# Side-chain changes in an antibody Fv against ZapC

The starting design was an antibody Fv modelled against the cell division protein ZapC from Idiomarina loihiensis. Every structure and binding effect described here was computed, and none was measured.

Target sequence: MESESHWLWLFNTESGKLSVKLSDTDVFDTPYKPSQLVNIHFNEQMMDIEDATTFQIVSETLEAYPADKMPCAPQNAALNATAWCRFGRPQMPQSWHFQKSDISEWPLERRLCELNSGFDQGLFLILDTDDEFATCLLLSEGMQLSAIKSLRQYHVIKVTLNRLLPATVDLALSAQSNWGQQLA

Starting design: VH: QVQLVQSGAEVKKPGASVKLSCKASGYTFTEYYINWVRQAPGKGLEWIARIKPSIGLTYYNEKFQGRATLTADKSTSTAYMQLSSLRSEDTAVYFCARDTPNYWRRGWFDYWGQGTTVTVSS VL: DIVMTQSPSSLSASVGDRVTITCQASVGISLMVAWYQQKPGKAPKALIYIASTEYSGVPDRFTGSGSGTDFTLTISSLQPEDFADYFCQQHNFHPYTFGGGTKVEIK

Predicted starting complex, target first:
């Protein structure tokens, strides 16, 4: 799958959702409706170099993980992440759904996290962080947040940094990377 | 066009402090990080710290934590680095450099200041 | 800290030669490598970022490649203005760290 300047942003006429035309015959639907988005005044719009770069980095980040450890195809997650980075409406934090951690600072290299609602624990891709909050995209197929509320795959939620947990897959890969210590 | 113009050379004694400046022009100062990098004579490059001028958010290399202090003045589009408790090992050319805050692309420097030479000798 | 091991430390080449410079990271850093050119008395100039993306205005003869731990800068046909020092930098982990440099000299 190529991340080319010929990929187009559009809205699927049947679903009303933001989509990517990958070729004449291939259209990828995101789960995002216009009410979740900003800067969407177009019929079709070419992906720019910045979109292509975001897609490439997210794809490479996720492809570094063993496929059997990941709940999603890296390319699908990267398309949804790129869409949200480009068009996602700023969100209010919803930290009350999640149990606190002891984290006060989040390392730059840690692109994945887990959140624990007390009902479920899900794997997320971090789309952005600042001094207080993280914007997280759900990679798991779904996550129960409360007795009556759930979060669907690729949907985005904003939380304070003290809700973030290290991803289990990163802990396993860190143990396997003792090779780097031998080279230092 | 983007420019980062740094203050002039400094000669200091061990134990002193130095405050370097970096004036930005040709872009919106508050939209980018400013980083500080040094290069000792005949040596490689070493990253010191960064600042997000819009909110004063800083991140320091642990090696310089407690000695380096980054500030920014939004009204003059100028970033500052103060380095205290100077040692002969701090003799270097100090650069400021611009970096995008974009979460996925940040950490590389597209524009650099001309450098400020700091000499620490007794 | 991530160690960036750059090689060679120096090389001699003629105009028109193909030059290859390598960097090895002490741990996986995905695509997060930048390359810089530095001439004597001057600040570095960006050439490549995210392993293979050419910075605006950089000649086509400069190419970057690699992912994970092994990265390469190639100059396909060396020009007189390319005699300089070259540095790699990882931009995946704080603190950002640089390779030791490669001096490219005229033969």
């Amino acid at each position: 799958m190529e991340s080319e300047s010929h990929w187009l942003w559009l809205f699927n006429t049947e679903s009303g959702k933001l989509s990517v035309k990958l070729s004449d015959t291939d259209v990828f639907d995101t789960p995002y409706k216009p009410s979740q988005l900003v800067n969407i005044h177009f019929n079709e719009q070419m992906m720019d170099i910045e979109d292509a770069t975001t897609f490439q980095i997210v794809s490479e980040t996720l492809e570094a993980y063993p496929a059997d450890k990941m709940p999603c195809a890296p390319q699908n997650a990267a398309l949804n992440a790129t869409a949200w980075c480009r068009f996602g409406r700023p969100q209010m934090p919803q930290s009350w759904h999640f149990q606190k951690s002891d984290i006060s600072e989040w390392p730059l290299e840690r692109r994945l996290c887990e959140l624990n609602s007390g009902f479920d624990q899900g794997l997320f891709l971090i789309l952005d962080t600042d001094d207080e909050f993280a914007t997280c995209l759900l990679l798991s197929e779904g996550m129960q947040l409360s007795a009556i509320k759930s979060l669907r795959q690729y949907h985005v939620i904003k939380v304070t940094l003290n809700r973030l947990l290290p991803a289990t897959v990163d802990l396993a890969l860190s143990a396997q990377s003792n090779w780097g210590q031998q080279l230092a | 066009q983007v420019q980062l113009v740094q203050s002039g050379a400094e000669v200091k004694k061990p134990g002193a402090s130095v405050k370097l400046s970096c004036k930005a022009s040709g872009y919106t100062f508050t939209e980018y990080y400013i980083n500080w990098v040094r290069q000792a004579p005949g040596k490689g490059l070493e990253w010191i710290a960064r600042i997000k001028p819009s909110i004063g958010l800083t991140y320091y290399n642990e090696k310089f934590q407690g000695r380096a202090t980054l500030t920014a003045d939004k009204s003059t589009s100028t970033a500052y680095m103060q380095l205290s408790s100077l040692r002969s090992e701090d003799t270097a050319v100090y650069f400021c450099a611009r970096d995008t805050p974009n979460y996925w692309r940040r950490g590389w420097f597209d524009y650099w200041g001309q450098g400020t030479t700091v000499t620490v000798s007794s | 800290d991530i160690v960036m091991t750059q090689s060679p430390s120096s090389l001699s080449a003629s105009v028109g030669d193909r030059v290859t410079i390598t960097c090895q990271a002490s741990v996986g850093i995905s695509l997060m490598v930048a390359w810089y050119q530095q001439k004597p008395g001057k600040a570095p100039k960006a050439l490549i970022y995210i392993a293979s993306t050419e910075y605006s205005g950089v000649p086509d003869r400069f190419t970057g490649s690699g992912s994970g731990t092994d990265f390469t800068l190639t100059i396909s046909s060396l020009q007189p203005e390319d005699f300089a020092d070259y540095f790699c930098q990882q931009h995946n982990f704080h603190p950002y760290t640089f390779g030791g440099g490669t001096k490219v000299e005229i033969k």

Residues are numbered sequentially along each chain, without an antibody numbering scheme.

CDR-H3 supplied much of the starting interface. VH Y103 and W104 lay against a largely nonpolar target surface that included I57, V58, L125, I126 and L127, with R111 alongside. VH R105 formed a salt bridge with target E50, and VH L57 in CDR-H2 met target D131. VL L31 and I50 rested on the target helix bearing T53, Q56, I57 and E60, while VL F93 and H94 covered the target loop at E109 and L108.

## VH W104->I

The first candidate, VH W104->I in CDR-H3, was predicted to be harmless but no better. Isoleucine kept the contacts with target T54, I57 and V58, exchanged L125 for L127, and met R111 through a backbone hydrogen bond instead of packing. A smaller hydrophobic side chain apparently sufficed in this setting. The starting design remained the template, the best design so far and the basis for the next change.

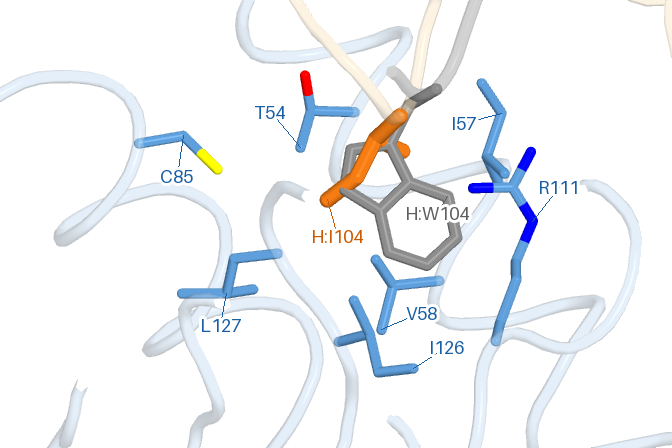
VH W104->I near target T54, I57, V58, R111 and L127, with the old side chain gray, the new one orange and target residues blue. In every panel, a dashed line is a polar contact in that particular model; the description keeps to bonds found in a majority of the models.

## VH R105->I

The neighboring change, VH R105->I, was disfavored by the calculation. Besides its salt bridge, arginine had packed against target E50 and T53 and hydrogen-bonded to T54 and the E50 backbone. An isoleucine side chain cannot supply those polar interactions, but the candidate could not be placed reliably, so the cause remained uncertain. The template was kept.

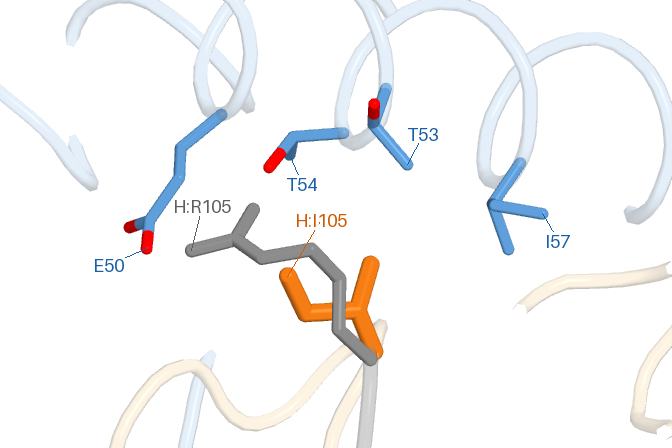
VH R105->I beside target E50, T53, T54 and I57.

## VH R105->A

With VH R105->A, the modelled interface deteriorated. Alanine removed both the charge and most of the chain that had lain along target E50 and T53. No dependable pose emerged, plausibly because a methyl group covered too little of the helix, and the change was dropped.

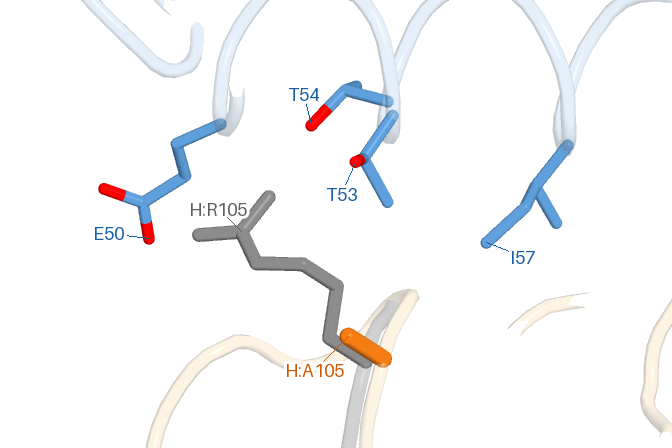
VH R105->A with target E50, T53, T54 and I57.

## VH R105->L

VH R105->L was strongly favored by the calculation. Leucine gave up arginine's polar interactions but still packed against target E50 and T53. Hydrogen bonds appeared nearby, from VH N102 to target T54, VH Y103 to the target L108 backbone, and VH W104 to the target I126 backbone, although VL I50 lost contact with target I57.

Removing the charge could not alone explain the gain, since isoleucine and alanine did that too. Leucine, longer than alanine and branched farther from the backbone than isoleucine, probably fitted the helix while letting the loop settle. This candidate became the template.

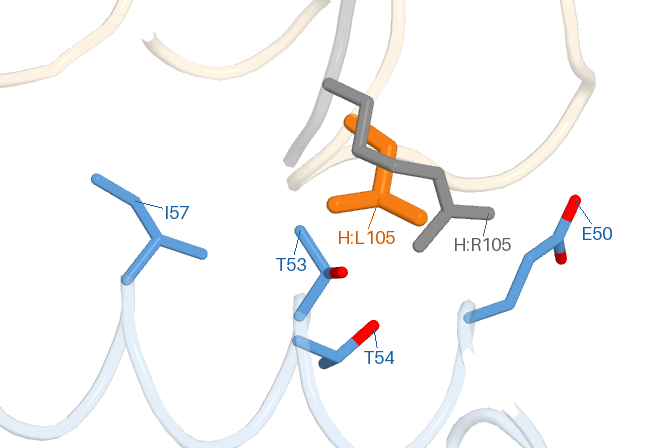
VH R105->L alongside target E50, T53, T54 and I57.

## VL Y49->K

The framework change VL Y49->K was predicted to be very harmful. Tyrosine had only grazed target I49, E50 and T53, and the lysine variant had no trustworthy pose. Such light contacts did not explain so large a loss, though the ring may have supported the neighboring loops. Tyrosine was retained.

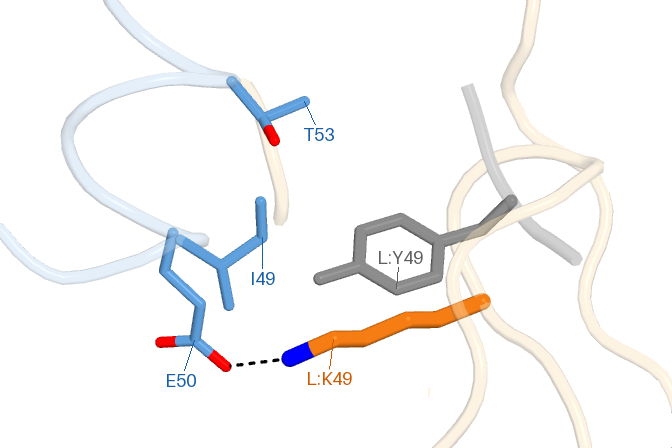
VL Y49->K near target I49, E50 and T53.

## VL T53->S

After VL T53->S in CDR-L2, the modelled interface deteriorated sharply. The binder's threonine had packed against target I49 and hydrogen-bonded to target T53. Serine kept the hydroxyl, yet the complex could no longer be modelled with confidence. The missing methyl group may have provided packing and oriented that hydroxyl. The template stood.

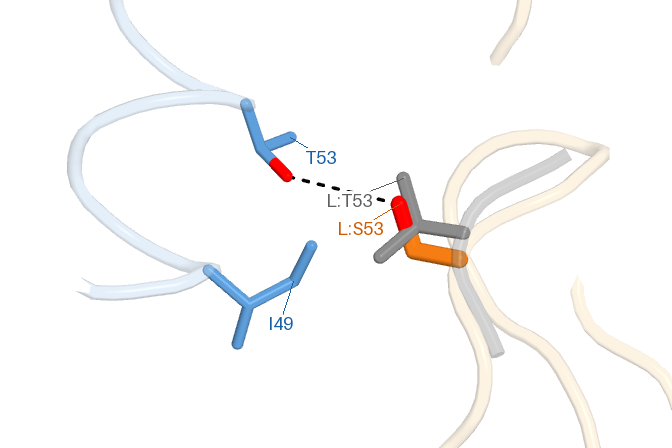
VL T53->S beside target I49 and T53.

## VH R106->H

The calculation strongly disfavored VH R106->H in CDR-H3. Arginine had hydrogen-bonded to the backbone of target T129. Histidine, shorter and mostly neutral, probably could not match that reach or complement the surrounding acidic residues. Its placement was unreliable, and arginine stayed.

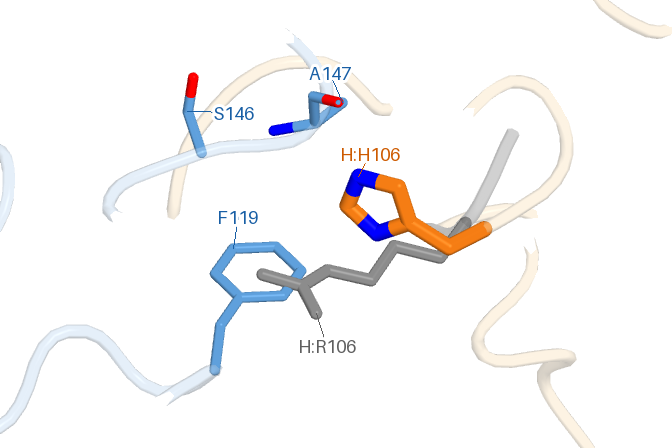
VH R106->H, with the old binder laid onto the new pose and target F119, S146 and A147 drawn.

## VH I55->H and VL S30->G

Together, VH I55->H in CDR-H2 and VL S30->G in CDR-L1 left the modelled interface about as good as before. Histidine brushed target D130 as isoleucine had, while glycine lost serine's faint contact with target I57. Elsewhere, VH Y33 gained a hydrogen bond to target D131, and VH Y103 traded one with target L108 for one with R111. These and other small shifts seemed to cancel, and neither change was kept.

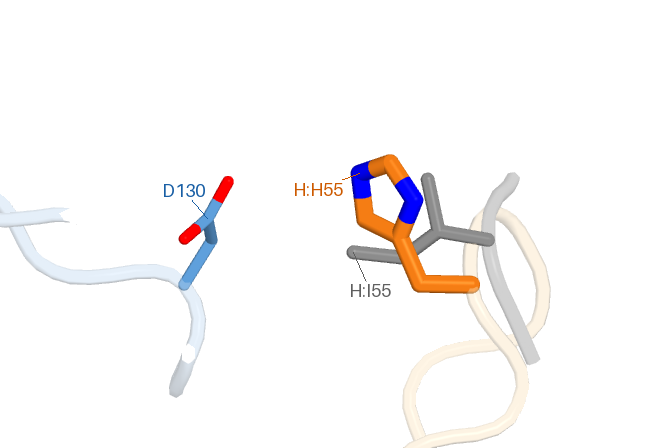
VH I55->H next to target D130.

## VH I55->R and VL F93->R

With VH I55->R and the CDR-L3 change VL F93->R, the modelled interface improved greatly. Where isoleucine had merely skimmed target D130, VH R55 formed a salt bridge with target E132. VL R93 preserved phenylalanine's packing against target E109 and added a salt bridge to it. VH Y103 also gained packing against target L108.

Long, positive side chains appeared to suit these acidic loops, although the share due to each change could not be separated. Both entered the template.

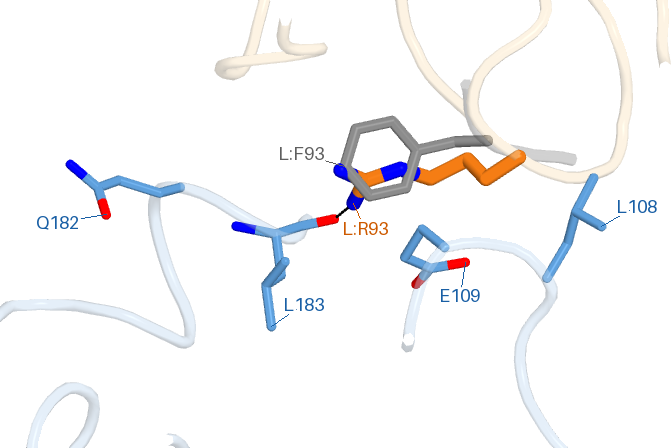
VL F93->R with target L108, E109, Q182 and L183.

## VL V27->M and VL M32->L

The CDR-L1 pair VL V27->M and VL M32->L was predicted to be harmless, without clear benefit. Position 27 lost its marginal contact with target L183 and A184, and leucine at 32 covered target I57 as methionine had. The VL R93 salt bridge and VL T53 hydrogen bond disappeared, while the VH T58 backbone gained a hydrogen bond to target D131, perhaps compensating. The template was unchanged.

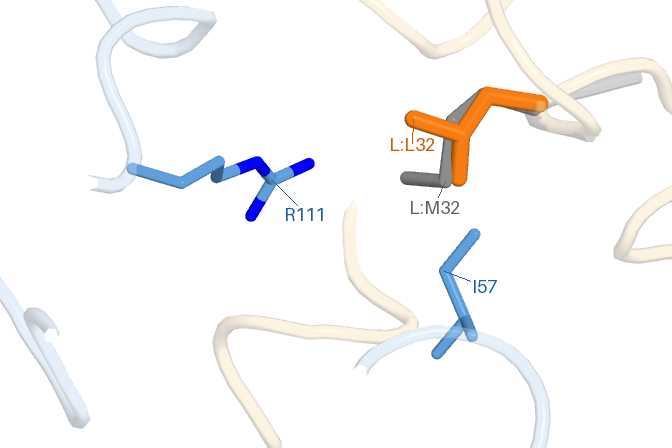
VL M32->L near target I57 and R111.

## VH Y33->H

The calculation was essentially indifferent to VH Y33->H in CDR-H1. Tyrosine had sat at the fringe of target T129 and D130, and histidine made no persistent contact. The salt bridge between VL R93 and target E109 again vanished without evident cost, suggesting that it was dispensable. The change was not adopted.

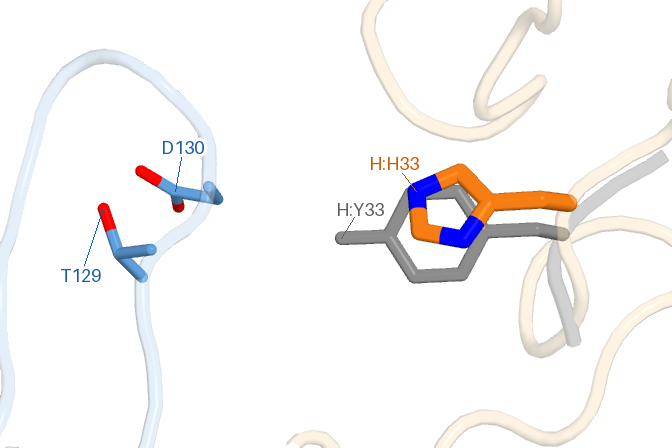
VH Y33->H beside target T129 and D130.

## VL M32->S and VL R93->N

Combining VL M32->S with VL R93->N was predicted to be harmful. Serine scarcely reached target I57, which methionine had packed against. Asparagine lost the salt bridge but packed against and hydrogen-bonded to target L108 and E109. Packing was also lost between VL T53 and the target helix, and between VL H94 and target L108. The new hydrogen bonds apparently did not repay these losses, though neither change could be blamed alone. Both were discarded.

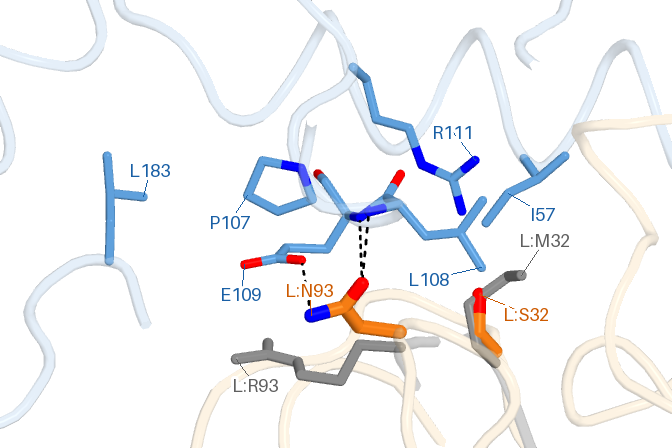
VL M32->S and VL R93->N among target I57, L108, E109 and R111.

## VL L31->S and VL M32->F

Combining VL L31->S with VL M32->F was predicted to be helpful. At position 31, leucine's packing against target Q56, I57 and E60 gave way to a serine hydrogen bond with E60. Phenylalanine at 32 kept the contact with target I57 and extended it to R111, whose flat guanidinium group can pack well against a ring. A small polar residue beside a larger aromatic one seemed to fit better, even though the VL R93 salt bridge was lost. The pair was carried forward, with the credit shared.

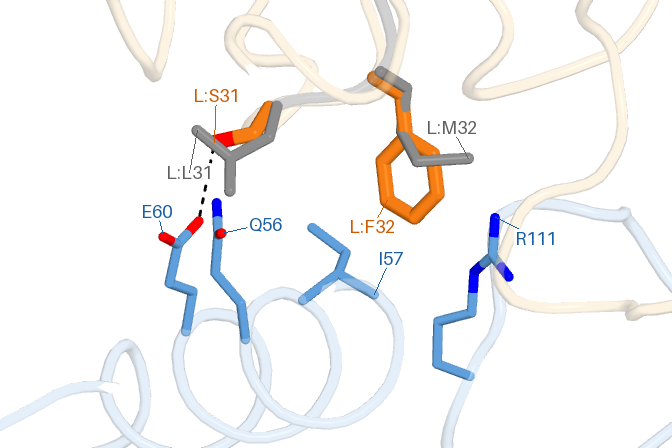
VL L31->S and VL M32->F with target Q56, I57, E60 and R111.

## VH W104->K and VL H94->M

Under VH W104->K and the CDR-L3 change VL H94->M, the modelled interface deteriorated severely. Tryptophan had contacted target I57, V58, T61, R111 and L125 and hydrogen-bonded to the I126 backbone, while histidine had leaned on target L108. No credible pose was found. Placing lysine's charge on a nonpolar patch beside target R111 was a likely cause, but the methionine could also have contributed. Neither change was retained.

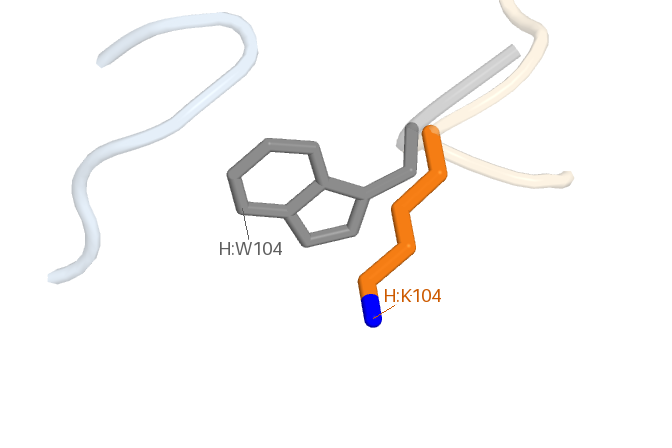
VH W104->K, with the old binder laid onto the new pose and no target residue close enough to be drawn.

## The resulting design

The best design carried VH I55->R and R105->L with VL L31->S, M32->F and F93->R. The calculation strongly favored it over the start, and its interface was predicted with confidence.

Final design: VH: QVQLVQSGAEVKKPGASVKLSCKASGYTFTEYYINWVRQAPGKGLEWIARIKPSRGLTYYNEKFQGRATLTADKSTSTAYMQLSSLRSEDTAVYFCARDTPNYWLRGWFDYWGQGTTVTVSS VL: DIVMTQSPSSLSASVGDRVTITCQASVGISSFVAWYQQKPGKAPKALIYIASTEYSGVPDRFTGSGSGTDFTLTISSLQPEDFADYFCQQHNRHPYTFGGGTKVEIK

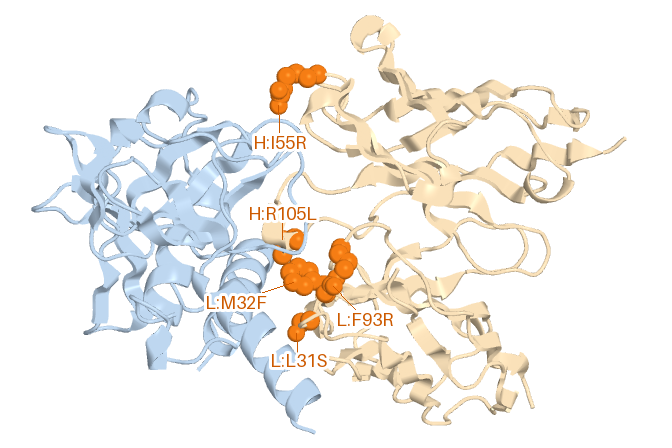
The whole final complex, with the target pale blue, the binder pale orange and side chains that differ from the start as orange spheres.

## What ZapC wanted from a binder

The predictions favored a hydrophobic CDR-H3 core secured by hydrogen bonds. VH Y103 and W104 covered the target surface around I57, R111 and L125 to L127, VH N102 bonded to target T54, and leucine was the best residue tried at VH 105. Isoleucine was tolerated at VH 104, but was tested only in the starting design.

Around that core, they favored arginines facing the acidic stretch of the target: in the final model, VH R50 paired with D131, VH R55 with D130 and E132, and VH R106 with D128. On VL, the preferred arrangement placed polar S31 and aromatic F32 against the target helix, retained Y49 and T53, and set R93, H94 and Y96 against the target loop at L108 and E109.

The predictions argued against alanine or isoleucine at VH 105, histidine at VH 106, lysine at VL 49 and serine at VL 53. They also disfavored VL S32 with VL N93, and VH K104 with VL M94, each tested only as a pair. Overall, they favored close nonpolar fit at the center and long, positive side chains at the acidic rim.